Target, a DUF2191 domain-containing protein from Bdellovibrionota: MQDHIPPQPANSFRITLDLMRAERRLDAILLQAIKAQSENLTLREISRTAFKELFASGKIQIKGQNATPSSGLARGITYVDILGFKQK

Starting binder, a nanobody (VHH): EVQLVESGGRLVRTGGSLRLSCAASGFTVSDYRMGWFRQAPGKEREVVAAISAIIGSTWHADSVKGRFTISRDNAKNTVYLQMNSLKPEDTAVYYCAAWRLRYPHSGTPDYWGQGTQVTVSS

Predicted starting complex, target first:
């Protein structure tokens, strides 16, 4: 279980995923969360191509480590950091 | 100011259907985990359904699974509980509740509505 809040990297946008069940693909869940938030509108309008490039270039991190599009997600809270976008 | 206002509770026959609504103000419902609780006479309040913040994944207690469905309409800032195949055991005051999306969660909702009475007759 993840009881600790990982430190958020500088120059990143943190998505907090609140899941009622385990999910099989991070990319699908994360894109949905990106489109649903209104805190960073530039990020919300990301294209599918640019979104895939974030994974390929290591800009999407969980606990400071690069995540893959096919990463599984456990039920509960997961913090996903998207490098290169500002929180606010 | 945060407010949750439930509506739609009424008397209904066994086997009937009913939809409860929870109109929220002072916050955006999709930013919060939202849930429905119920409290029958002489019993403790229990959670019956929840919908996650942002992505909207849902959970239902075993006692209502397959009969009740939580949903959310972000345009109307409203959460619903569709209740089908109602039984006398479903008689209770139903409450809408919200948890702030933060860690760690206390487990207890941060905001509550005033409740709406659902009565299921034989």
């Amino acid at each position: 279980m993840q009881d600790h809040i990982p430190p958020q990297p500088a120059n990143s946008f943190r998505i907090t995923l609140d899941l009622m069940r385990a999910e099989r693909r991070l990319d699908a869940i994360l894109l949905q969360a990106i489109k649903a938030q209104s805190e960073n509108l530039t990020l919300r309008e990301i294209s599918r191509t640019a979104f895939k490039e974030l994974f390929a270039s290591g800009k999407i991190q969980i606990k400071g480590q690069n995540a893959t599009p096919s990463s599984g997600l456990a039920r509960g809270i997961t913090y996903v950091d998207i490098l290169g976008f500002k929180q606010k | 100011e945060v407010q949750l206002v439930e509506s739609g509770g009424r008397l209904v026959r066994t086997g009937g259907s009913l939809r409860l609504s929870c109109a929220a103000s002072g916050f955006t419902v999709s930013d919060y985990r939202m849930g429905w609780f119920r409290q029958a006479p002489g019993k403790e309040r229990e959670v019956v359904a929840a919908i996650s913040a942002i992505i909207g994944s849902t959970w239902h207690a075993d006692s209502v699974k397959g009969r009740f469905t939580i949903s959310r309409d972000n345009a109307k800032n409203t959460v619903y509980l569709q209740m089908n195949s109602l039984k006398p055991e479903d008689t209770a005051v139903y409450y809408c509740a919200a948890w702030r999306l933060r860690y760690p969660h206390s487990g207890t909702p941060d905001y509550w509505g005033q409740g709406t009475q659902v009565t299921v007759s034989s």

The site centers on the target's Asp18, on a strand, and Met20, in the adjoining loop, flanked by a helix carrying Ile29, Gln32 and Ala33. The binder's CDR1 and CDR2 meet the central pair, CDR2 also reaches the helix, and CDR3 lies against target His4, Ile5, Thr16, Asp18 and Ile77. Residues are numbered sequentially along each chain, not by an antibody scheme. Every structure and effect described here comes from a computed prediction, not a measurement.

What does Y103F, in CDR3, do to the starting design?

Result: Predicted affinity is essentially unchanged, and the start remains the incumbent, the best design so far. Tyr103 rests against target His4 and Ile5, whereas Phe103 keeps only Ile5, and binder Leu101 loses target Thr16. The hydroxyl and these contacts seem to contribute little.

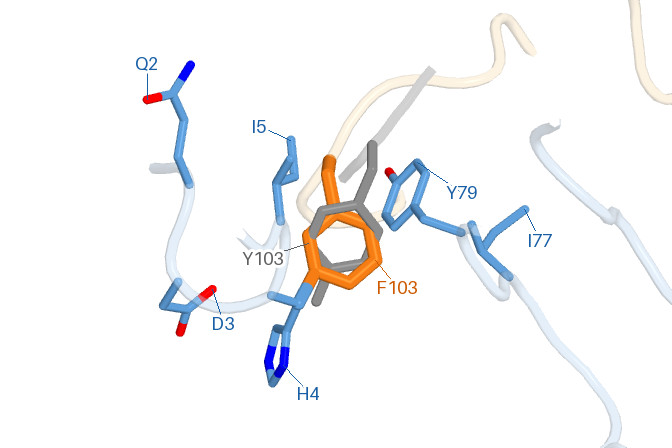
Y103F near target His4, Ile5, Ile77 and Tyr79, with the old side chain gray, the new one orange and target residues blue. Dashes in these pictures mark polar contacts in a single prediction; a bond that most other predictions lack is treated as absent in the text.

How does I55E/T58V, in CDR2, compare?

Result: Predicted affinity is lower. Ile55 nestles among target Leu19, Ile29 and Gln32, while Thr58 only grazes target Met20. The variant cannot be placed reliably, so its contacts are unknown. A carboxylate in that largely nonpolar patch is plausibly costly, though neither mutation is tested alone.

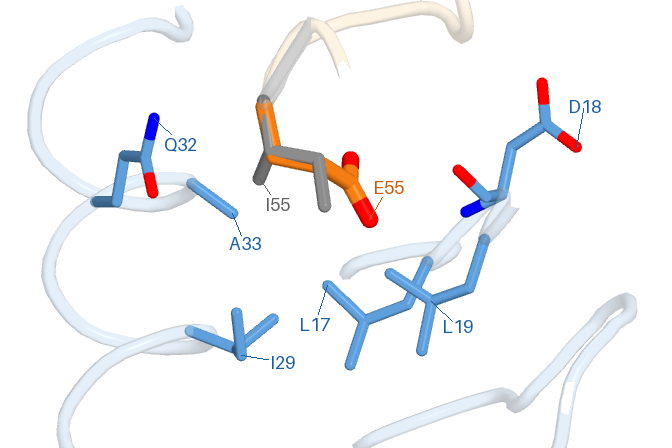
I55E overlaid on the incumbent's pose, beside target Leu19, Ile29 and Gln32.

What follows from R33F/I51W, which puts aromatic rings in CDR1 and CDR2?

Result: Predicted affinity decreases. Binder Arg33 forms a salt bridge with target Asp18 and leans on Met20, which binder Ile51 just brushes. No dependable binding geometry emerges for the variant. Phenylalanine cannot supply the charge pair, but the bulk of tryptophan could also be responsible.

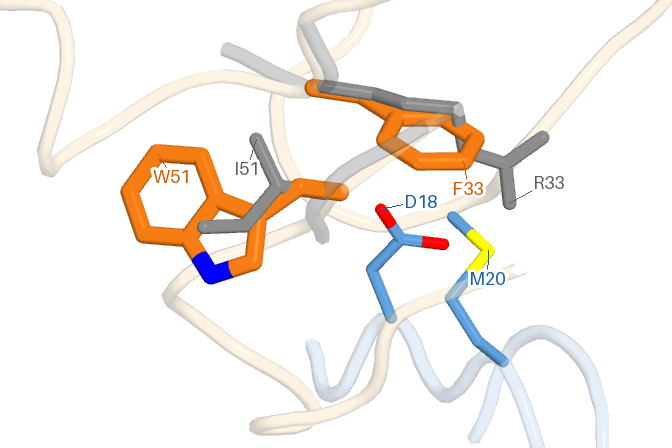
R33F/I51W superimposed on the incumbent's pose, with target Asp18 and Met20.

How does the binder respond to R33K/A50G?

Result: This variant has lower predicted affinity. Its placement is uncertain, so whether lysine retains the salt bridge to target Asp18 is unknown. Lysine keeps the charge but lacks arginine's reach and flat, branched tip. Glycine removes a CDR2 methyl group at the edge of target Met20, and either change might matter.

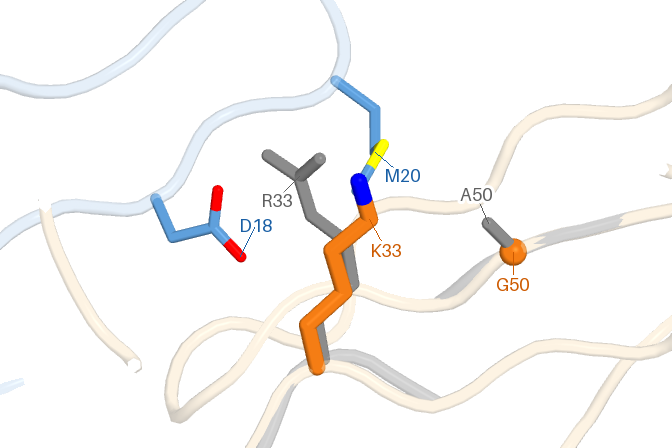
R33K/A50G laid onto the incumbent's pose, near target Asp18 and Met20.

What is the effect of I55T/S57R, both in CDR2?

Result: Predicted affinity decreases. In the incumbent, Ile55 covers target Leu19 and Ile29, and Ser57 hydrogen-bonds to the backbone of target Met20. The variant's contacts are too uncertain to read. Threonine may be too polar for its patch, or arginine too long to preserve that hydrogen bond.

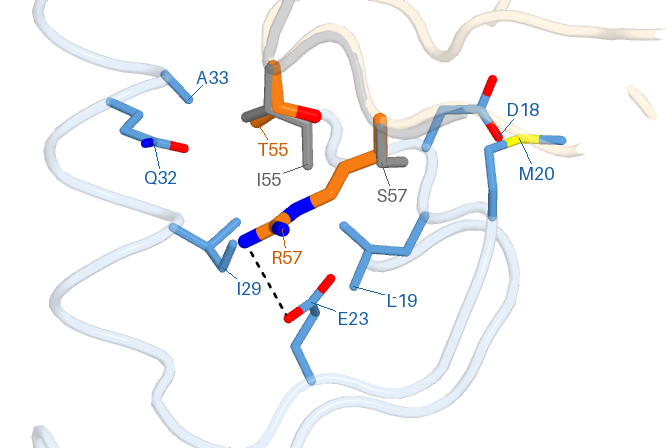
I55T/S57R among target Leu19, Met20, Glu23, Ile29 and Gln32.

Where does S52M/S57R rank?

Result: Its predicted affinity is lower than the incumbent's. Ser52, also in CDR2, sits against target Asp18 and Met20 and hydrogen-bonds to the Asp18 backbone. Both mutations thus replace short, backbone-binding side chains with long ones. Crowding is a reasonable inference, although there is no trustworthy pose to check.

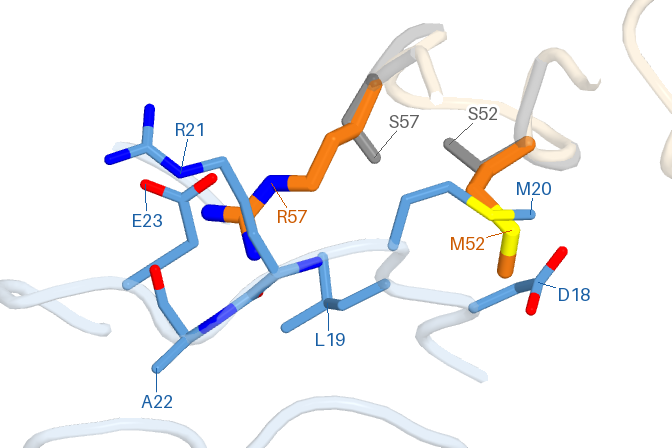
S52M/S57R overlaid on the incumbent's pose, along target Asp18 through Glu23.

What happens with R33V/L101R, which removes an arginine from CDR1 and adds one to CDR3?

Result: The pair lowers predicted affinity. Valine cannot form the salt bridge to target Asp18, and arginine replaces a leucine lying over target Thr16 and Asp18. The new charge apparently does not make up for what is removed, but the variant's arrangement is unresolved.

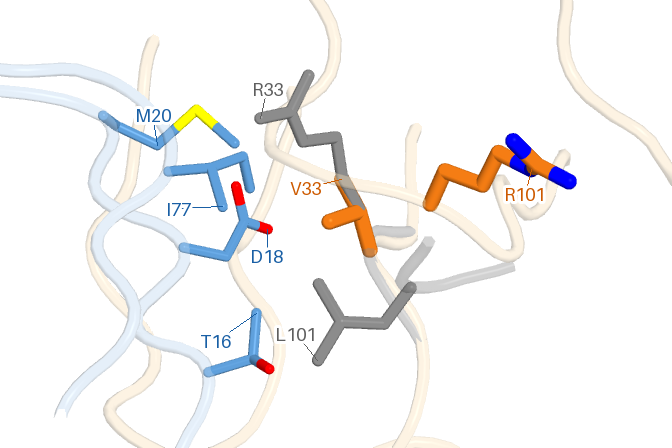
R33V/L101R superimposed on the incumbent's pose, with target Thr16, Asp18, Met20 and Ile77.

How does I55V/S57T fare?

Result: Predicted affinity stays about level, and the start is still the incumbent. Val55 keeps target Leu19 and Ile29 and trades packing against Gln32 for a backbone hydrogen bond. Thr57 preserves the bond to the target's Met20 backbone and also touches Arg21. Retaining a branched hydrocarbon and a short hydroxyl probably explains the tolerance.

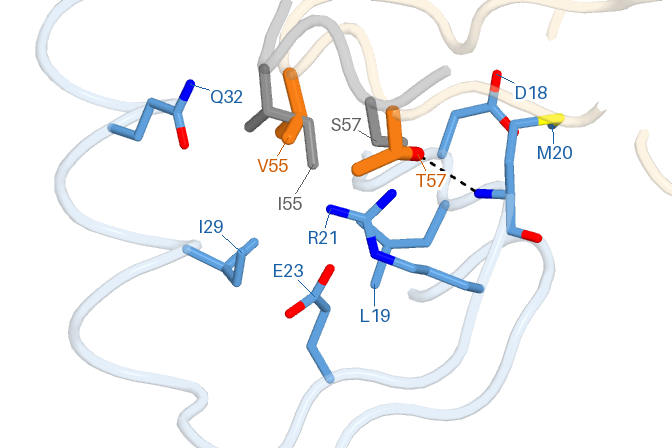
I55V/S57T beside target Leu19, Met20, Arg21, Ile29 and Gln32.

What does S52H do on its own?

Result: Predicted affinity decreases. An imidazole ring replaces the small hydroxyl bonded to the target's Asp18 backbone, and the binder no longer settles into a credible position. This single mutation shows that position 52 is sensitive, probably because space beside target Asp18 and Met20 is tight.

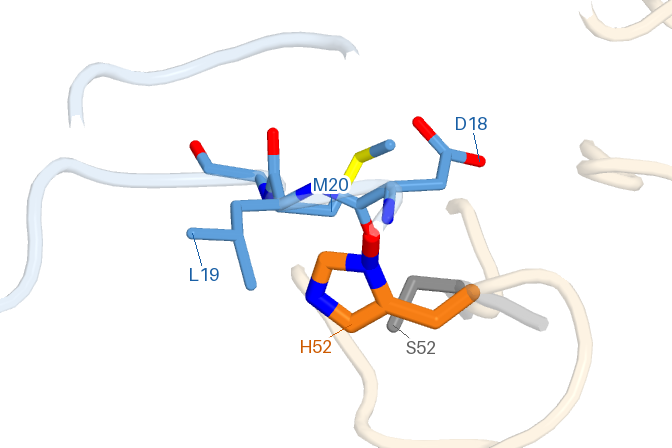
S52H next to target Asp18, Leu19 and Met20.

How does I54L, in CDR2, compare with the incumbent?

Result: Predicted affinity is higher, and this variant becomes the incumbent. Ile54 contacts only Ala33 on the target helix, whereas Leu54 also reaches Ala36 and Gln37. Leucine branches one carbon farther from the backbone, which seems to spread the same nonpolar volume over the next helical turn.

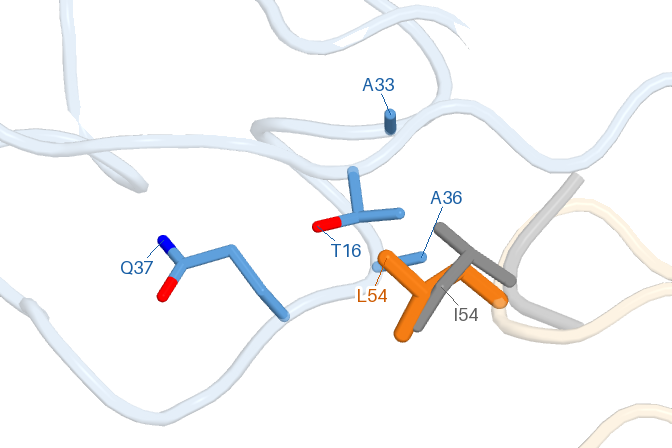
I54L with target Thr16, Ala33, Ala36 and Gln37.

With Leu54 in place, what comes of S52M/S57W?

Result: Predicted affinity is lower. Met52 still touches target Asp18 and Met20 but forfeits the backbone hydrogen bond, and binder Arg33 loses Met20. Ser57 only skims the target in this incumbent, while Trp57 spreads across target Leu19, Met20, Glu23 and Ile29. That added surface apparently fails to offset the disturbance at the center.

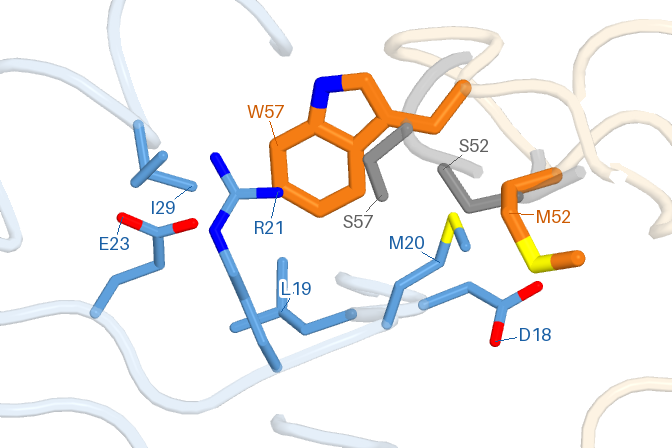
S52M/S57W among target Asp18, Leu19, Met20, Glu23 and Ile29.

What about S30I/A50I, which adds an isoleucine each to CDR1 and CDR2?

Result: Predicted affinity increases, and both mutations join Leu54 in the incumbent. Ser30 has no consistent partner, but Ile30 meets target Ala36. Ile50 turns alanine's glancing contact with target Met20 into proper packing, although binder Arg33 loses its contact with that methionine. Both add nonpolar contact, and the credit cannot be divided.

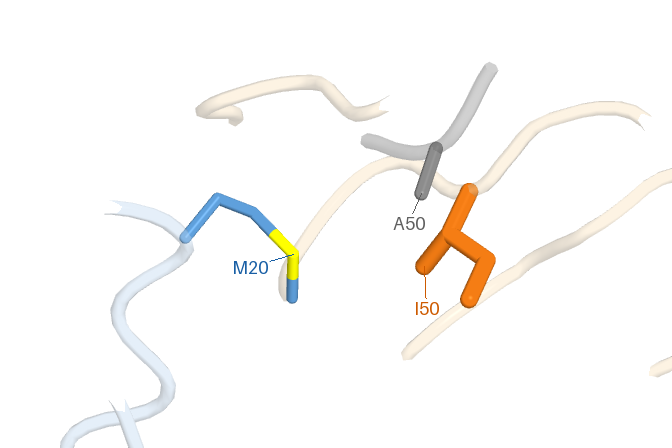
A50I beside target Met20.

What does D31N/L54I do to this design?

Result: It lowers predicted affinity. Asp31, in CDR1, brushes target Ser38, while Asn31 has no lasting contact. Ile54 holds target Ala33 and Ala36 but gives up Gln37, and binder Ile30 loses Ala36. Reduced helix coverage fits the earlier comparison at position 54, though the lost charge may contribute.

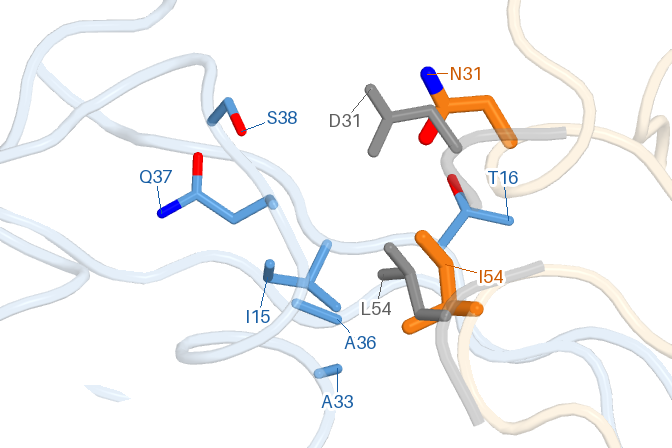
D31N/L54I near target Ala33, Ala36, Gln37 and Ser38.

How does R33Q/S52T turn out?

Result: Predicted affinity is far lower. Both original residues grip target Asp18, Arg33 by its carboxylate and Ser52 by its backbone. Glutamine removes the positive charge, and threonine adds a methyl group where room appears scarce. Either could drive the large drop, and the modelled complex is too doubtful to distinguish them.

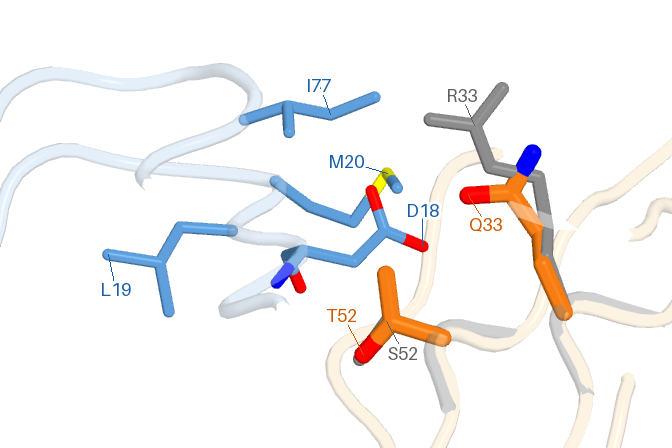
R33Q/S52T laid onto the incumbent's pose, with target Asp18, Leu19, Met20 and Ile77.

What is the outcome of S57R/P104L, spanning CDR2 and CDR3?

Result: Predicted affinity decreases. Arg57 stays against target Met20 and gains a salt bridge to Glu23, but loses serine's backbone hydrogen bond and approaches the like charge of target Arg21. Pro104 rests on target Ile5, while Leu104 merely grazes Gln2 and Ile5. The new salt bridge seems insufficient to cover these costs.

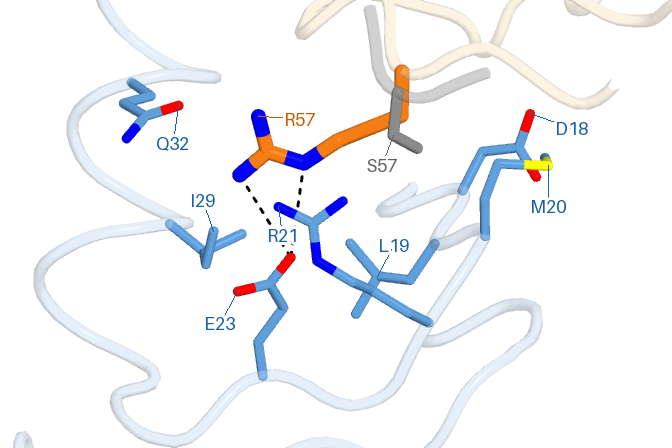
S57R near target Met20, Arg21 and Glu23.

How does S52G/P104V, in the same two loops, compare?

Result: Predicted affinity is higher, and both mutations are kept. Gly52 loses the hydrogen bond and scarcely meets target Asp18 and Met20, while Val104 lets go of target Ile5. These local losses do not explain the gain. Elsewhere, binder Ser57 gains target Leu19, and binder His105 hydrogen-bonds to target Gln2. The loops may be settling differently, but neither mutation can be credited alone.

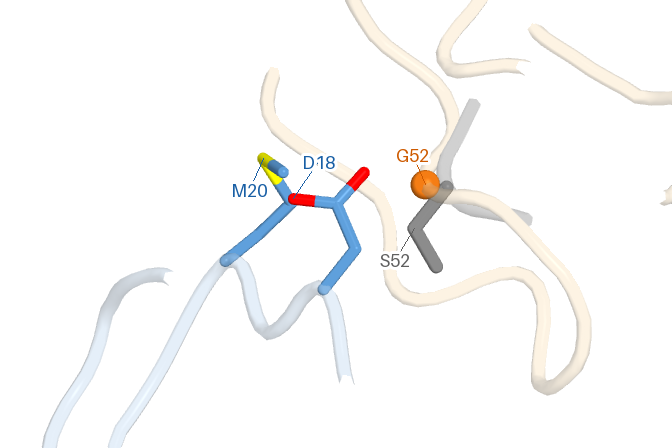
S52G beside target Asp18 and Met20.

The best design overall carries S30I/A50I/S52G/I54L/P104V: EVQLVESGGRLVRTGGSLRLSCAASGFTVIDYRMGWFRQAPGKEREVVAIIGALIGSTWHADSVKGRFTISRDNAKNTVYLQMNSLKPEDTAVYYCAAWRLRYVHSGTPDYWGQGTQVTVSS

Its predicted affinity is far higher than the start's, and its interface is modelled with moderate confidence.

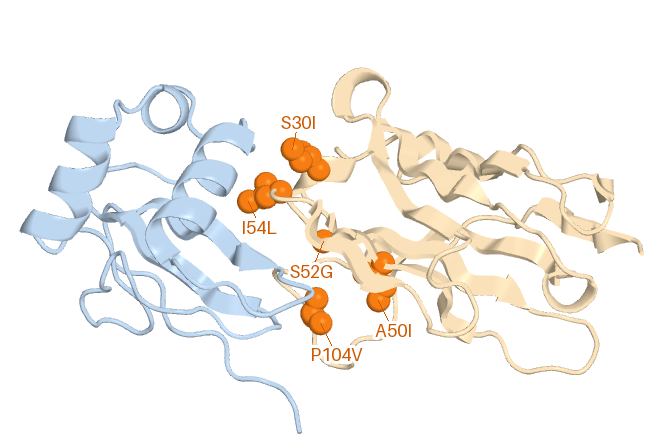
The whole complex, target pale blue and binder pale orange, with side chains changed by S30I/A50I/S52G/I54L/P104V as orange spheres.

The predictions favor a binder anchored on target Asp18 and Met20. Binder Arg33 supplies the salt bridge to Asp18, supported by the backbone of binder Ala53 and by Leu101. Every variant replacing that arginine fares worse, though each carries a second mutation. Binder Ile50 and Trp59 give target Met20 nonpolar neighbors, and a short hydroxyl side chain at binder position 57 bonds to the methionine's backbone.

Along the target helix, the predictions favor aliphatic binder residues: Leu54, which has the clearest individual support, Ile30, and isoleucine or valine at 55. Binder position 52 does best small, with glycine alongside Val104 in the best design, where His105 bonds to target Gln2. The hydroxyl of binder Tyr103 appears dispensable. Judging mostly from paired mutations, the things to avoid are side chains larger than serine at 52, polar or charged ones at 55, and arginine or tryptophan at 57, even when they add contacts.